Biochemist: The target is a DinB family protein from Chitinophagales: MKITPPAIEEYPEYFNKYISKVRGEPITELTQGLKKISRLISKQNKKQLAYRYAEGKWNIKEILVHLMDAERVFCYRALRFARKDETPLPSFDENVWVPNSLAGYRKIKSIMEEYAAVRNATTALFSNMDDVMFNCSGIANGRQISVRSILYTICGHELHHIEIIKERYLSF

The starting binder is: QLTVDELEQILKALFKQLRILKKRARKAAGKDDEEAKRLQELAAIVMQQIQAVDAQEEALSRGAFSQ

A model of the two together, with the target as the first chain:
């Protein structure tokens, strides 16, 4: 089955900044994204991982935990909508979740092991969906979004944060 | 009043400038230490600009996934 980008009416306009970043087949993007971010992180020392470019901003460990939190939430939304569960789902507040994760106290190896496990579960979930499931939608944070849009958002959200890490956290 | 997108473009430009200044400071270190120090001071000024623009962008954008 071929997964194609969602139509613009399938998702809130806000998500287009993430969805539009995805150029390839999204399941392949998930696998290649894990390799890309793992390679990027493997090159960073303790000082680089703890660096914050401004007061109140996350360090790299916190960004990685945020990526896992969002991926889990989006997978949960996709799961429910693919099961035709029409119950509206809540938002989450990353500015509450990240400080409560204690990411800074974790070893980077532990974080990356969890990251890979989350990604493997995501890949398995979407790889076993059909066209009917990808066309399902539901309400999250008061806004309609399709399962296909969620998959593309997961991919693009990772690409966005890889750009942020490269632009703001590395090369110094 | 600048939009979030415009503030993000400004941040991208400021980080590019910061990278250039820090790279030049590293190249000058050990060869022209006065120039290296001057470049580090300019980088600190650019970092202050980054902090100001970032605070403005954060106040407008408020957590993308909390929506």
């Amino acid at each position: 089955m071929k997964i194609t980008p969602p139509a613009i009416e399938e998702y809130p306009e806000y998500f287009n900044k993430y969805i539009s970043k995805v150029r390839g087949e999204p399941i392949t993007e998930l696998t290649q994204g894990l390799k890309k971010i793992s390679r990027l992180i493997s090159k960073q020392n303790k000082k680089q991982l703890a660096y914050r470019y401004a007061e109140g901003k996350w360090n790299i460990k916190e960004i990685l935990v945020h990526l896992m939190d969002a991926e889990r939430v989006f997978c949960y939304r996709a799961l429910r909508f693919a099961r035709k569960d029409e119950t509206p789902l809540p938002s989450f507040d990353e500015n509450v979740w990240v400080p409560n994760s204690l990411a800074g106290y974790r070893k980077i190896k532990s974080i990356m092991e969890e990251y890979a496990a989350v990604r493997n579960a995501t890949t398995a979930l979407f790889s076993n969906m059909d066209d009917v499931m990808f066309n399902c939608s539901g309400i999250a944070n008061g806004r309609q979004i399709s399962v296909r849009s969620i998959l593309y958002t997961i991919c693009g959200h990772e690409l966005h944060h890889i750009e942020i890490i490269k632009e703001r956290y590395l090369s110094f | 009043q600048l939009t979030v997108d415009e503030l993000e473009q400004i941040l991208k430009a400021l980080f590019k400038q910061l990278r250039i200044l820090k790279k030049r400071a590293r190249k000058a270190a050990g060869k022209d230490d006065e120039e290296a120090k001057r470049l580090q001071e300019l980088a600190a000024i650019v970092m202050q600009q980054i902090q100001a623009v970032d605070a403005q962008e954060e106040a407008l954008s408020r957590g993308a996934f909390s929506q």

Structural biologist: Every structure and binding outcome here is a computed prediction, not a measurement.

Biochemist: The first step mutates the binder with Glu8Asp, Phe15Asn, Met47Pro and Gln67Arg. What do the original residues touch, and what happens?

Structural biologist: Glu8 pairs with target Lys17, Phe15 rests on target Tyr53 and Arg168, Met47 grazes target Tyr53, and Gln67's backbone hydrogen-bonds to target Asn141. Predicted affinity is far lower, with no reliable placement, so the start remains our reference, the design to beat. Proline may disrupt the second helix, though no mutation is isolated.

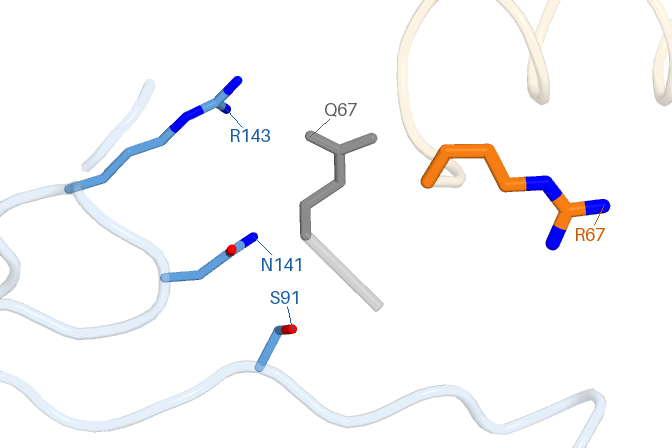
Gln67Arg overlaid on the earlier pose near target Ser91, Asn141 and Arg143, with the old side chain gray, the new orange and the target blue. Each close-up shows one of several predicted models, with close polar atoms joined by dashes; the discussion ignores those that don't recur across predictions.

Biochemist: What about Phe15Trp, Leu18Tyr, Ala64Asn and Ser66Ile?

Structural biologist: Besides binder Phe15's contacts, Leu18 meets target Phe172, Ala64 brushes target Tyr14, and Ser66 shares a backbone hydrogen bond with target Phe92. The step is predicted to be beneficial and becomes the reference. The binder shifts, Trp15 adds target Glu167, and Ile66 settles against target Phe15, Tyr18, Phe74 and His157. Binder positions 18 and 64 lack stable contacts, so greater burial at 15 and 66 is the likelier cause.

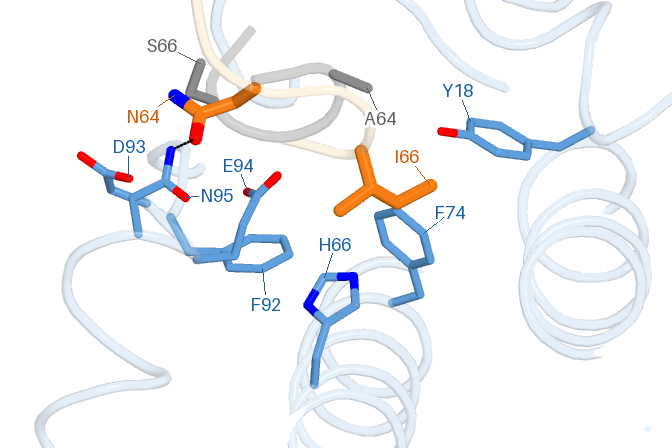
Ser66Ile and Ala64Asn near target Tyr18, Phe74 and Phe92, with the old binder overlaid on the new pose.

Biochemist: And Arg26Leu, Met47Gly and Gln67His?

Structural biologist: Arg26 and Met47 skim target Phe172 and Tyr53 respectively, while Gln67 now hydrogen-bonds to target Arg77 and Phe92. The prediction is neutral, so the reference stays. Leu26 reaches target Phe172 and His67 holds target Phe92, but the bond to Arg77 goes. Gains and losses may cancel.

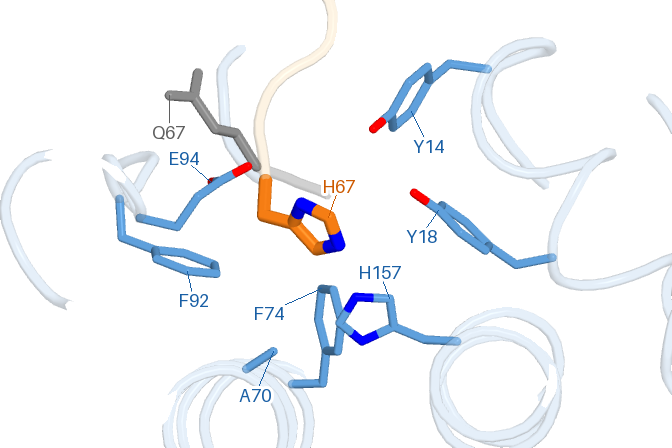
Gln67His among target Phe74, Phe92 and Glu94.

Biochemist: How do Lys22Met, Arg26Trp, Gly63Leu and Phe65Arg fare?

Structural biologist: Lys22 and Gly63 have no lasting partners, Arg26 skims target Phe172, and Phe65 lies loosely near target Tyr14 and Glu94. Predicted affinity is about the same, and nothing is kept. Met22 meets target Phe172, but the others remain peripheral, perhaps explaining the indifference.

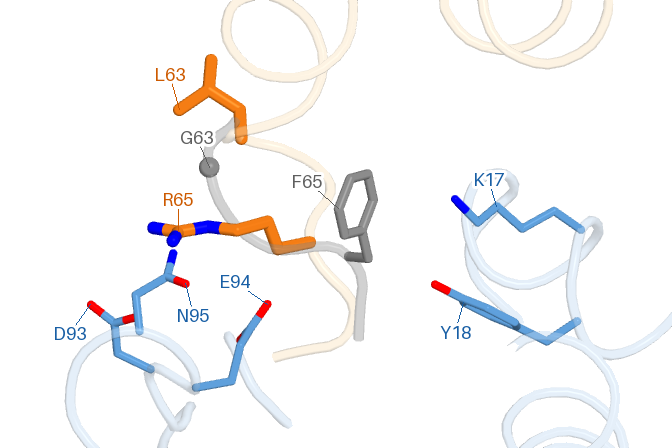
Phe65Arg and Gly63Leu near target Asp93, Glu94 and Asn95.

Biochemist: What follows from Lys12Ile, Lys22Pro, Arg26Leu and Gly63Met?

Structural biologist: Only Lys12 and Arg26 touch the target, lightly, at its Glu167 and Phe172. The combination is predicted to be strongly deleterious and is dropped. No dependable pose emerges, plausibly because proline breaks the first helix.

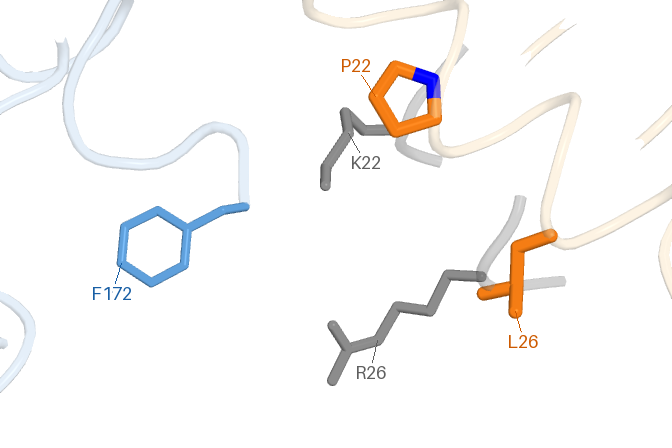
Arg26Leu and Lys22Pro beside target Phe172.

Biochemist: What of the reversions Trp15Phe, Tyr18Leu and Ile66Ser, plus Phe65Met?

Structural biologist: Trp15 lies on target Tyr53, Glu167 and Arg168, and Ile66 on the aromatic cluster around target Phe74; the other two touch little. Predicted affinity is lower, and the reference holds. In a shifted pose, binder Phe15 lacks target Glu167, and Ser66 trades the cluster for a backbone bond to target Asn141. This again suggests nonpolar bulk matters at 15 or 66.

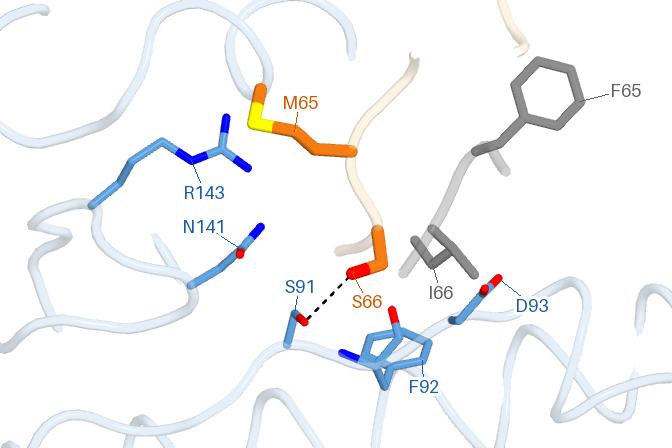
Ile66Ser and Phe65Met near target Phe92 and Asn141, with the old binder overlaid on the new pose.

Biochemist: And Leu11Ser with Lys22Ile?

Structural biologist: Leu11 just reaches target Arg168, and Lys22 is unengaged. The pair is predicted to be deleterious and is set aside. Ser11 still grazes that arginine, and Ile22 gains target Phe172, so the contacts don't explain the decline.

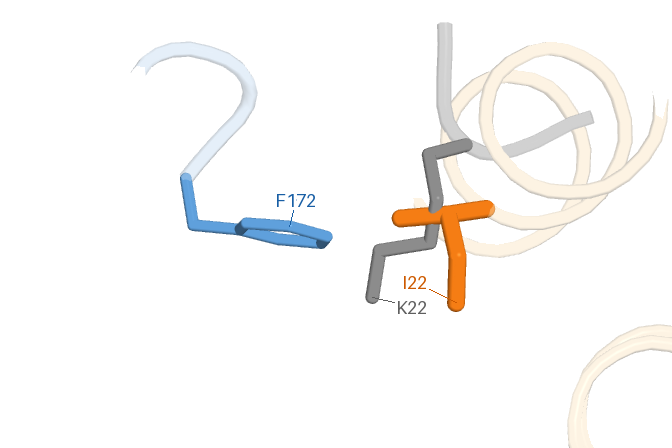
Lys22Ile beside target Phe172.

Biochemist: What do Lys12Arg, Lys22Ile and Gln67Leu do?

Structural biologist: Lys12 brushes target Glu167, Lys22 is free, and Gln67 bonds to target Arg77 and Phe92. Predicted affinity falls below the reference. The pose moves, Leu67 meets target Phe74 and Phe92, and Ile22 finds no partner. Arg12 approaches target Lys21, so repulsion may contribute.

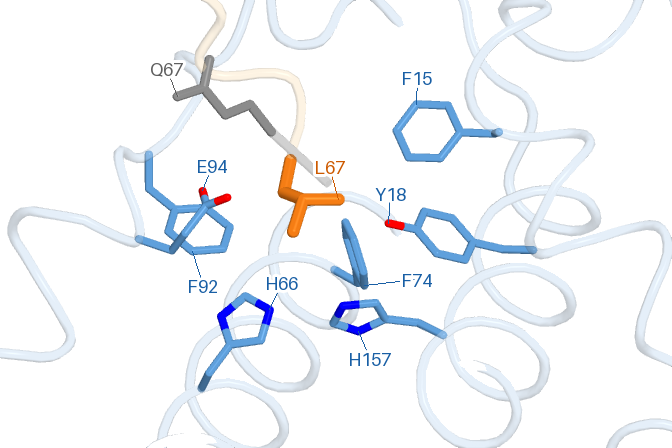
Gln67Leu among target Phe74, Phe92 and His157.

Biochemist: How about Glu8Tyr, Arg19Asp and Gln67Glu?

Structural biologist: Glu8 pairs with target Lys17, Arg19 bonds to target Glu167's backbone, and Gln67 holds target Arg77 and Phe92. With far lower predicted affinity, this is discarded. The binder has no trustworthy placement; possibly the new acids sit poorly near target Glu167 and Glu94.

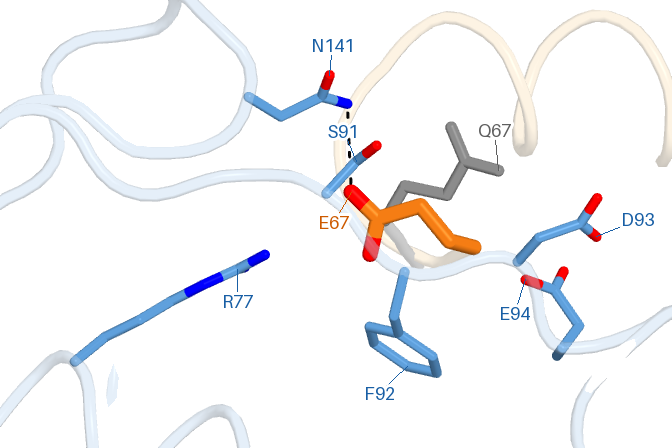
Gln67Glu near target Arg77, Asp93 and Glu94.

Biochemist: And Arg19Val with Asn64Asp?

Structural biologist: Arg19 has that bond to target Glu167, while Asn64 has no regular partner. The step is predicted to be deleterious and isn't kept. Val19 lies on target Ser171 and Phe172, Asp64 grazes target Asn141, and Ile66 loses target Phe15. The contacts don't reveal which mutation is responsible.

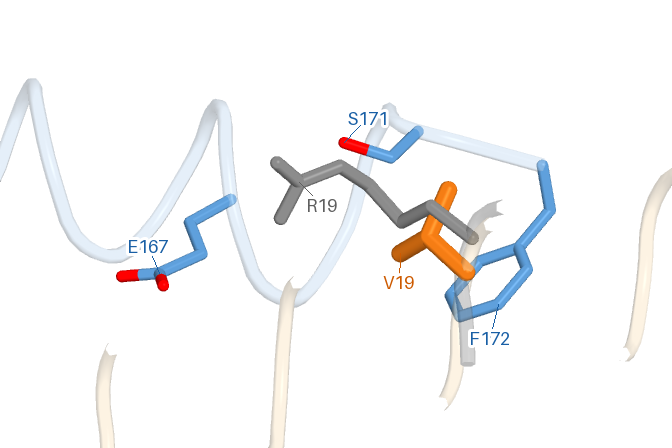
Arg19Val near target Glu167, Ser171 and Phe172.

Biochemist: What happens with Asp5Met, Ser61Ala and Gln67Arg?

Structural biologist: Of these, only Gln67 engages the target, at its Arg77 and Phe92. Predicted affinity is higher, making this the reference. As the pose shifts, Met5 meets target Lys17, Ala61 meets target Tyr14, and binder Val4 covers both. Arg67 forms a salt bridge with target Glu94. Both nonpolar packing and charge pairing could help.

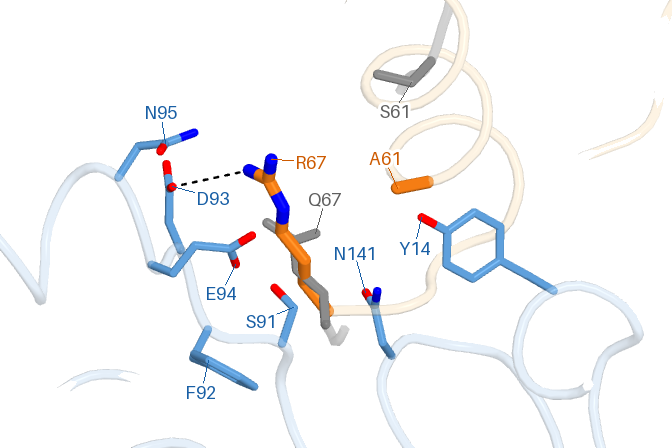
Gln67Arg and Ser61Ala near target Tyr14, Phe92 and Glu94.

Biochemist: And with Asp54Glu and Gly63Gln?

Structural biologist: Asp54 pairs with target Lys57, and Gly63 has no partner. The pair is predicted to be beneficial and is carried forward. Glu54 keeps that bridge, adds another to target Arg168 and hydrogen-bonds to target Tyr53. Gln63 stays unengaged, so glutamate's longer reach is the likely explanation.

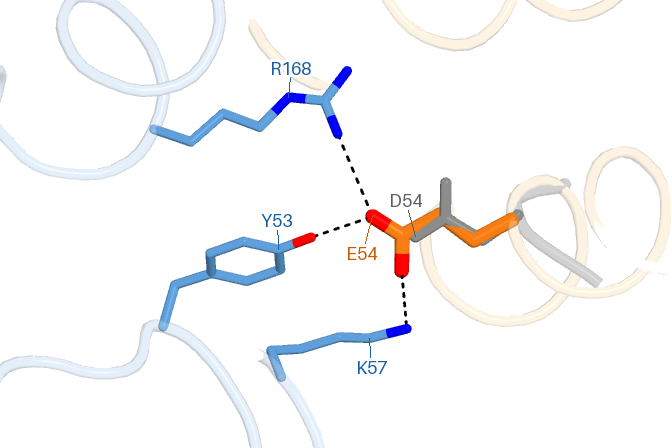
Asp54Glu among target Tyr53, Lys57 and Arg168.

Biochemist: How do Arg19Tyr, Glu58Ser, Ile66Thr and Arg67Glu compare?

Structural biologist: On the target, Arg19 bonds to Glu167, Glu58 bonds to Asn95, Ile66 touches Tyr14 and Phe15, and Arg67 holds Phe92. Predicted affinity drops sharply, leaving the reference unchanged. There is no credible pose. Glu67 again accompanies a large loss, consistent with repulsion from target Glu94, though the other mutations could contribute.

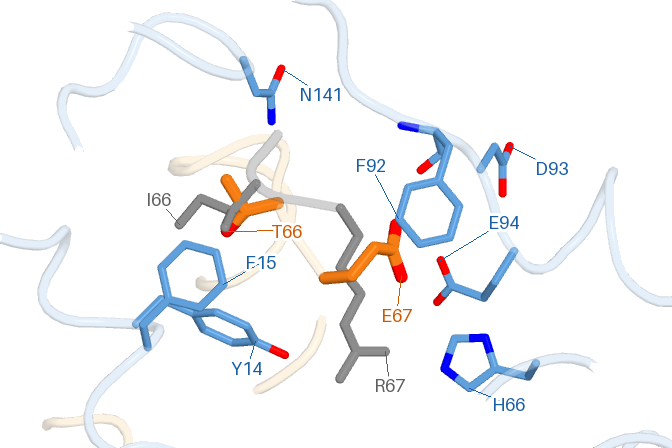
Arg67Glu and Ile66Thr near target Tyr14, Phe15 and Glu94.

Biochemist: What about Glu58Asn and Phe65Asn?

Structural biologist: Glu58 bonds to target Asn95 beside the like-charged Glu94, and Phe65 leans on target Asn141. This is predicted to be neutral and isn't adopted. Asn58 disengages, and Asn65 hydrogen-bonds to target Arg77 and Phe92, while binder Arg67 releases that phenylalanine. The exchange seems roughly even.

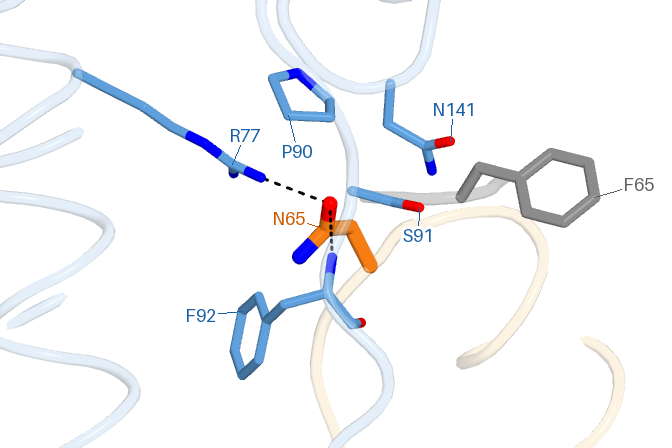
Phe65Asn near target Arg77, Phe92 and Asn141.

Biochemist: And Glu8Asp, Tyr18Leu, Gln51Leu and Phe65Gly?

Structural biologist: Glu8 pairs with target Lys17, binder Tyr18 touches target Phe172, Gln51 skims target Ala54, and Phe65 leans on target Asn141. Predicted affinity is much higher, and this becomes the reference. Leu18 keeps its predecessor's partner and Leu51 sits firmly on target Ala54, while Asp8 and Gly65 touch little. Binder Glu58 leaves target Glu94 for target Lys57, and binder Lys12 pairs with target Glu163. Better packing, better charge matching and a more flexible tail may all contribute.

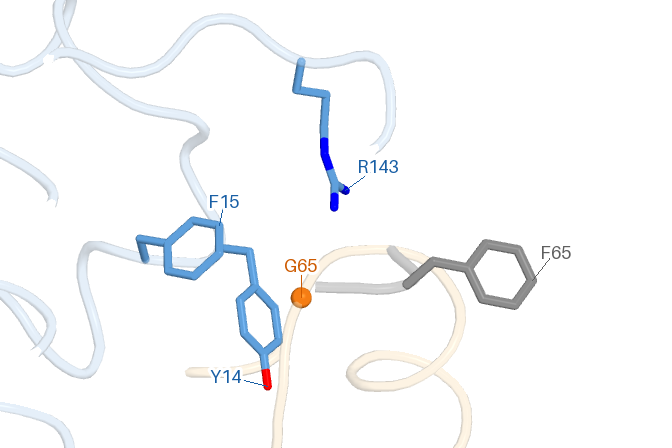
Phe65Gly near target Tyr14, Phe15 and Arg143, with the old binder overlaid on the new pose.

Biochemist: What comes of Gly65Leu and Arg67Tyr?

Structural biologist: Gly65 brushes target Tyr14, Phe15 and Asn141. Arg67 now lies against target Trp58 and Glu94 and bonds to target Asn95, with backbone bonds that include target His66, His157 and His161. The pair is predicted to be deleterious, so the reference stands. Leu65 meets target Asn141, and Tyr67 nestles among target His66, Phe74, Phe92 and His157. Binder Ile66 rearranges too, so aromatic packing may not repay the lost charge and tail geometry.

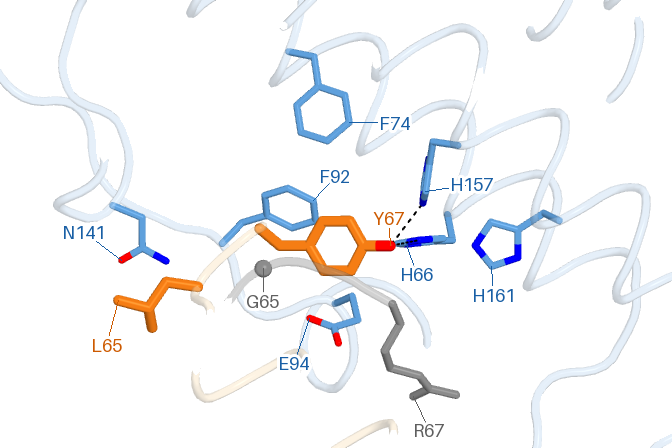
Arg67Tyr and Gly65Leu near target His66, Phe92 and Asn141, with the old binder overlaid on the new pose.

Biochemist: How about Val4Pro, Arg19Glu and Glu58Ala?

Structural biologist: Val4 covers target Tyr14 and Lys17, Arg19 rests on target Ser171 and Phe172, and Glu58 pairs with target Lys57. Predicted affinity hardly changes, and the reference stays. Pro4 retains both partners, Glu19 retains target Phe172, and Ala58 loses the bridge. Proline is probably tolerated because it sits near the helix's beginning.

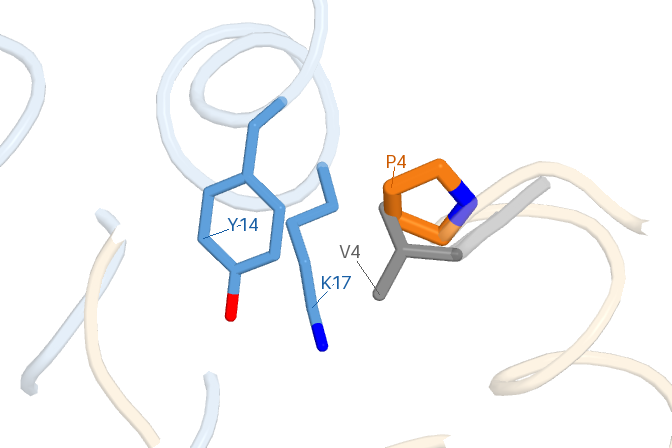
Val4Pro beside target Tyr14 and Lys17.

Biochemist: And Leu11Phe, Leu18Tyr, Glu57Val and Glu58Ala?

Structural biologist: Leu11 grazes target Arg168, Leu18 touches target Phe172, and the glutamates pair with target Lys17 and Lys57. The set is predicted to be strongly deleterious and is dropped. Phe11 presses on target Arg168, but binder Tyr18 disengages, both bridges vanish, and binder Lys12 loses its bridge to target Glu167. Glu58Ala is tolerated in the previous step, which points toward the other mutations or cumulative losses.

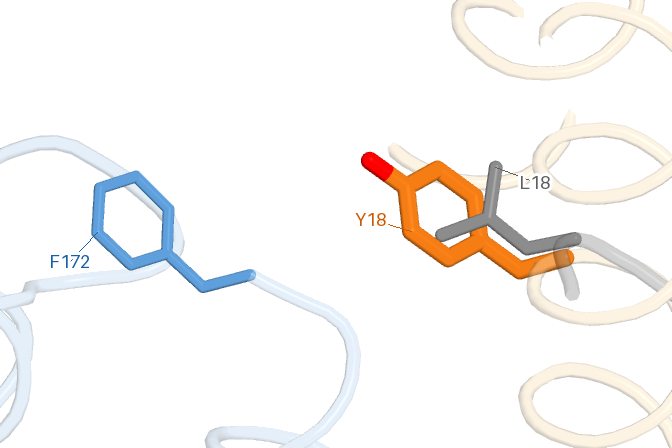
Leu18Tyr beside target Phe172.

Biochemist: What do Asp8Ser, Ala61Met and Arg67Tyr give?

Structural biologist: Asp8 skims target Lys17 and His160, Ala61 sits on target Tyr14, and Arg67 has its network around target Glu94. Predicted affinity is lower, so none is kept. Ser8 touches little, Met61 meets target Tyr18, and Tyr67 again enters the aromatic cluster as Ile66 loses backbone bonds to target Tyr14 and Tyr18. The repetition implicates Tyr67 without isolating it.

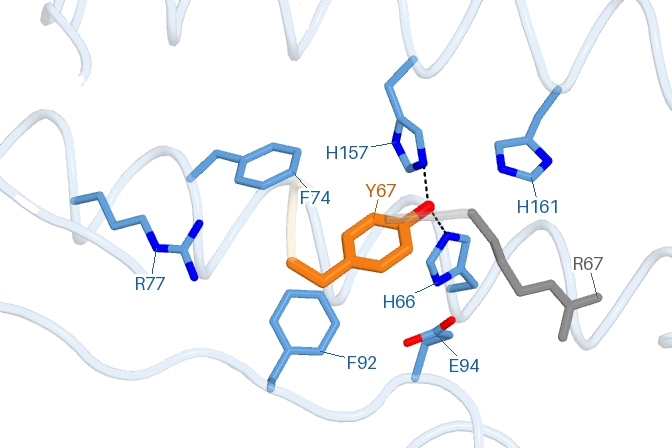
Arg67Tyr among target His66, Phe74 and Phe92, with the old binder overlaid on the new pose.

Biochemist: Which design is best overall?

Structural biologist: The reference set by Glu8Asp, Tyr18Leu, Gln51Leu and Phe65Gly, with far higher predicted affinity than the start. It also carries Asp5Met, Phe15Trp, Asp54Glu, Ser61Ala, Gly63Gln, Ala64Asn, Ser66Ile and Gln67Arg. Its sequence is: QLTVMELDQILKALWKQLRILKKRARKAAGKDDEEAKRLQELAAIVMQQILAVEAQEEALARQNGIR

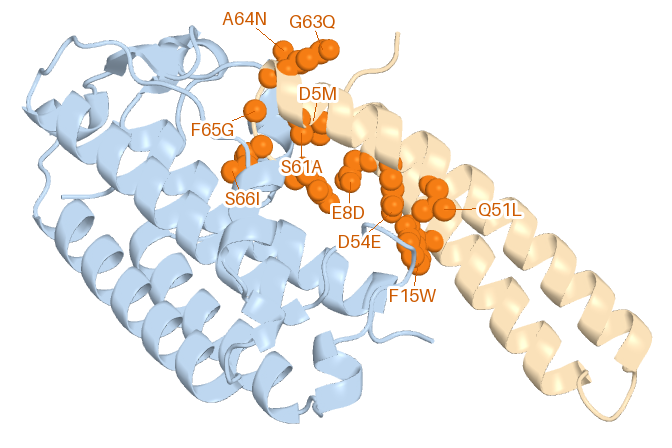
The final complex, with the target pale blue, the binder pale orange and side chains that differ from the start as orange spheres.

Biochemist: So what does this target want from a binder?

Structural biologist: The predictions favor a tail with nonpolar Ile66 against target Tyr18, Phe74 and Phe92, and positive Arg67 beside target Trp58 and Glu94. Along the helices, they favor a large aromatic at 15 on target Tyr53 and Arg168, a long acid at 54 bridging target Lys57 and Arg168, and Lys12 facing target Glu163 and Glu167. Nonpolar residues at 4, 5 and 61 cover the patch around target Tyr14 and Lys17, where binder Glu57 adds a salt bridge, and leucines at 18 and 51 meet target Phe172 and Ala54.

Because the mutations come in groups, each preference is an inference. The predictions argue against proline within a helix, small polar residues at 66, glutamate or tyrosine at 67, and removing several salt bridges together.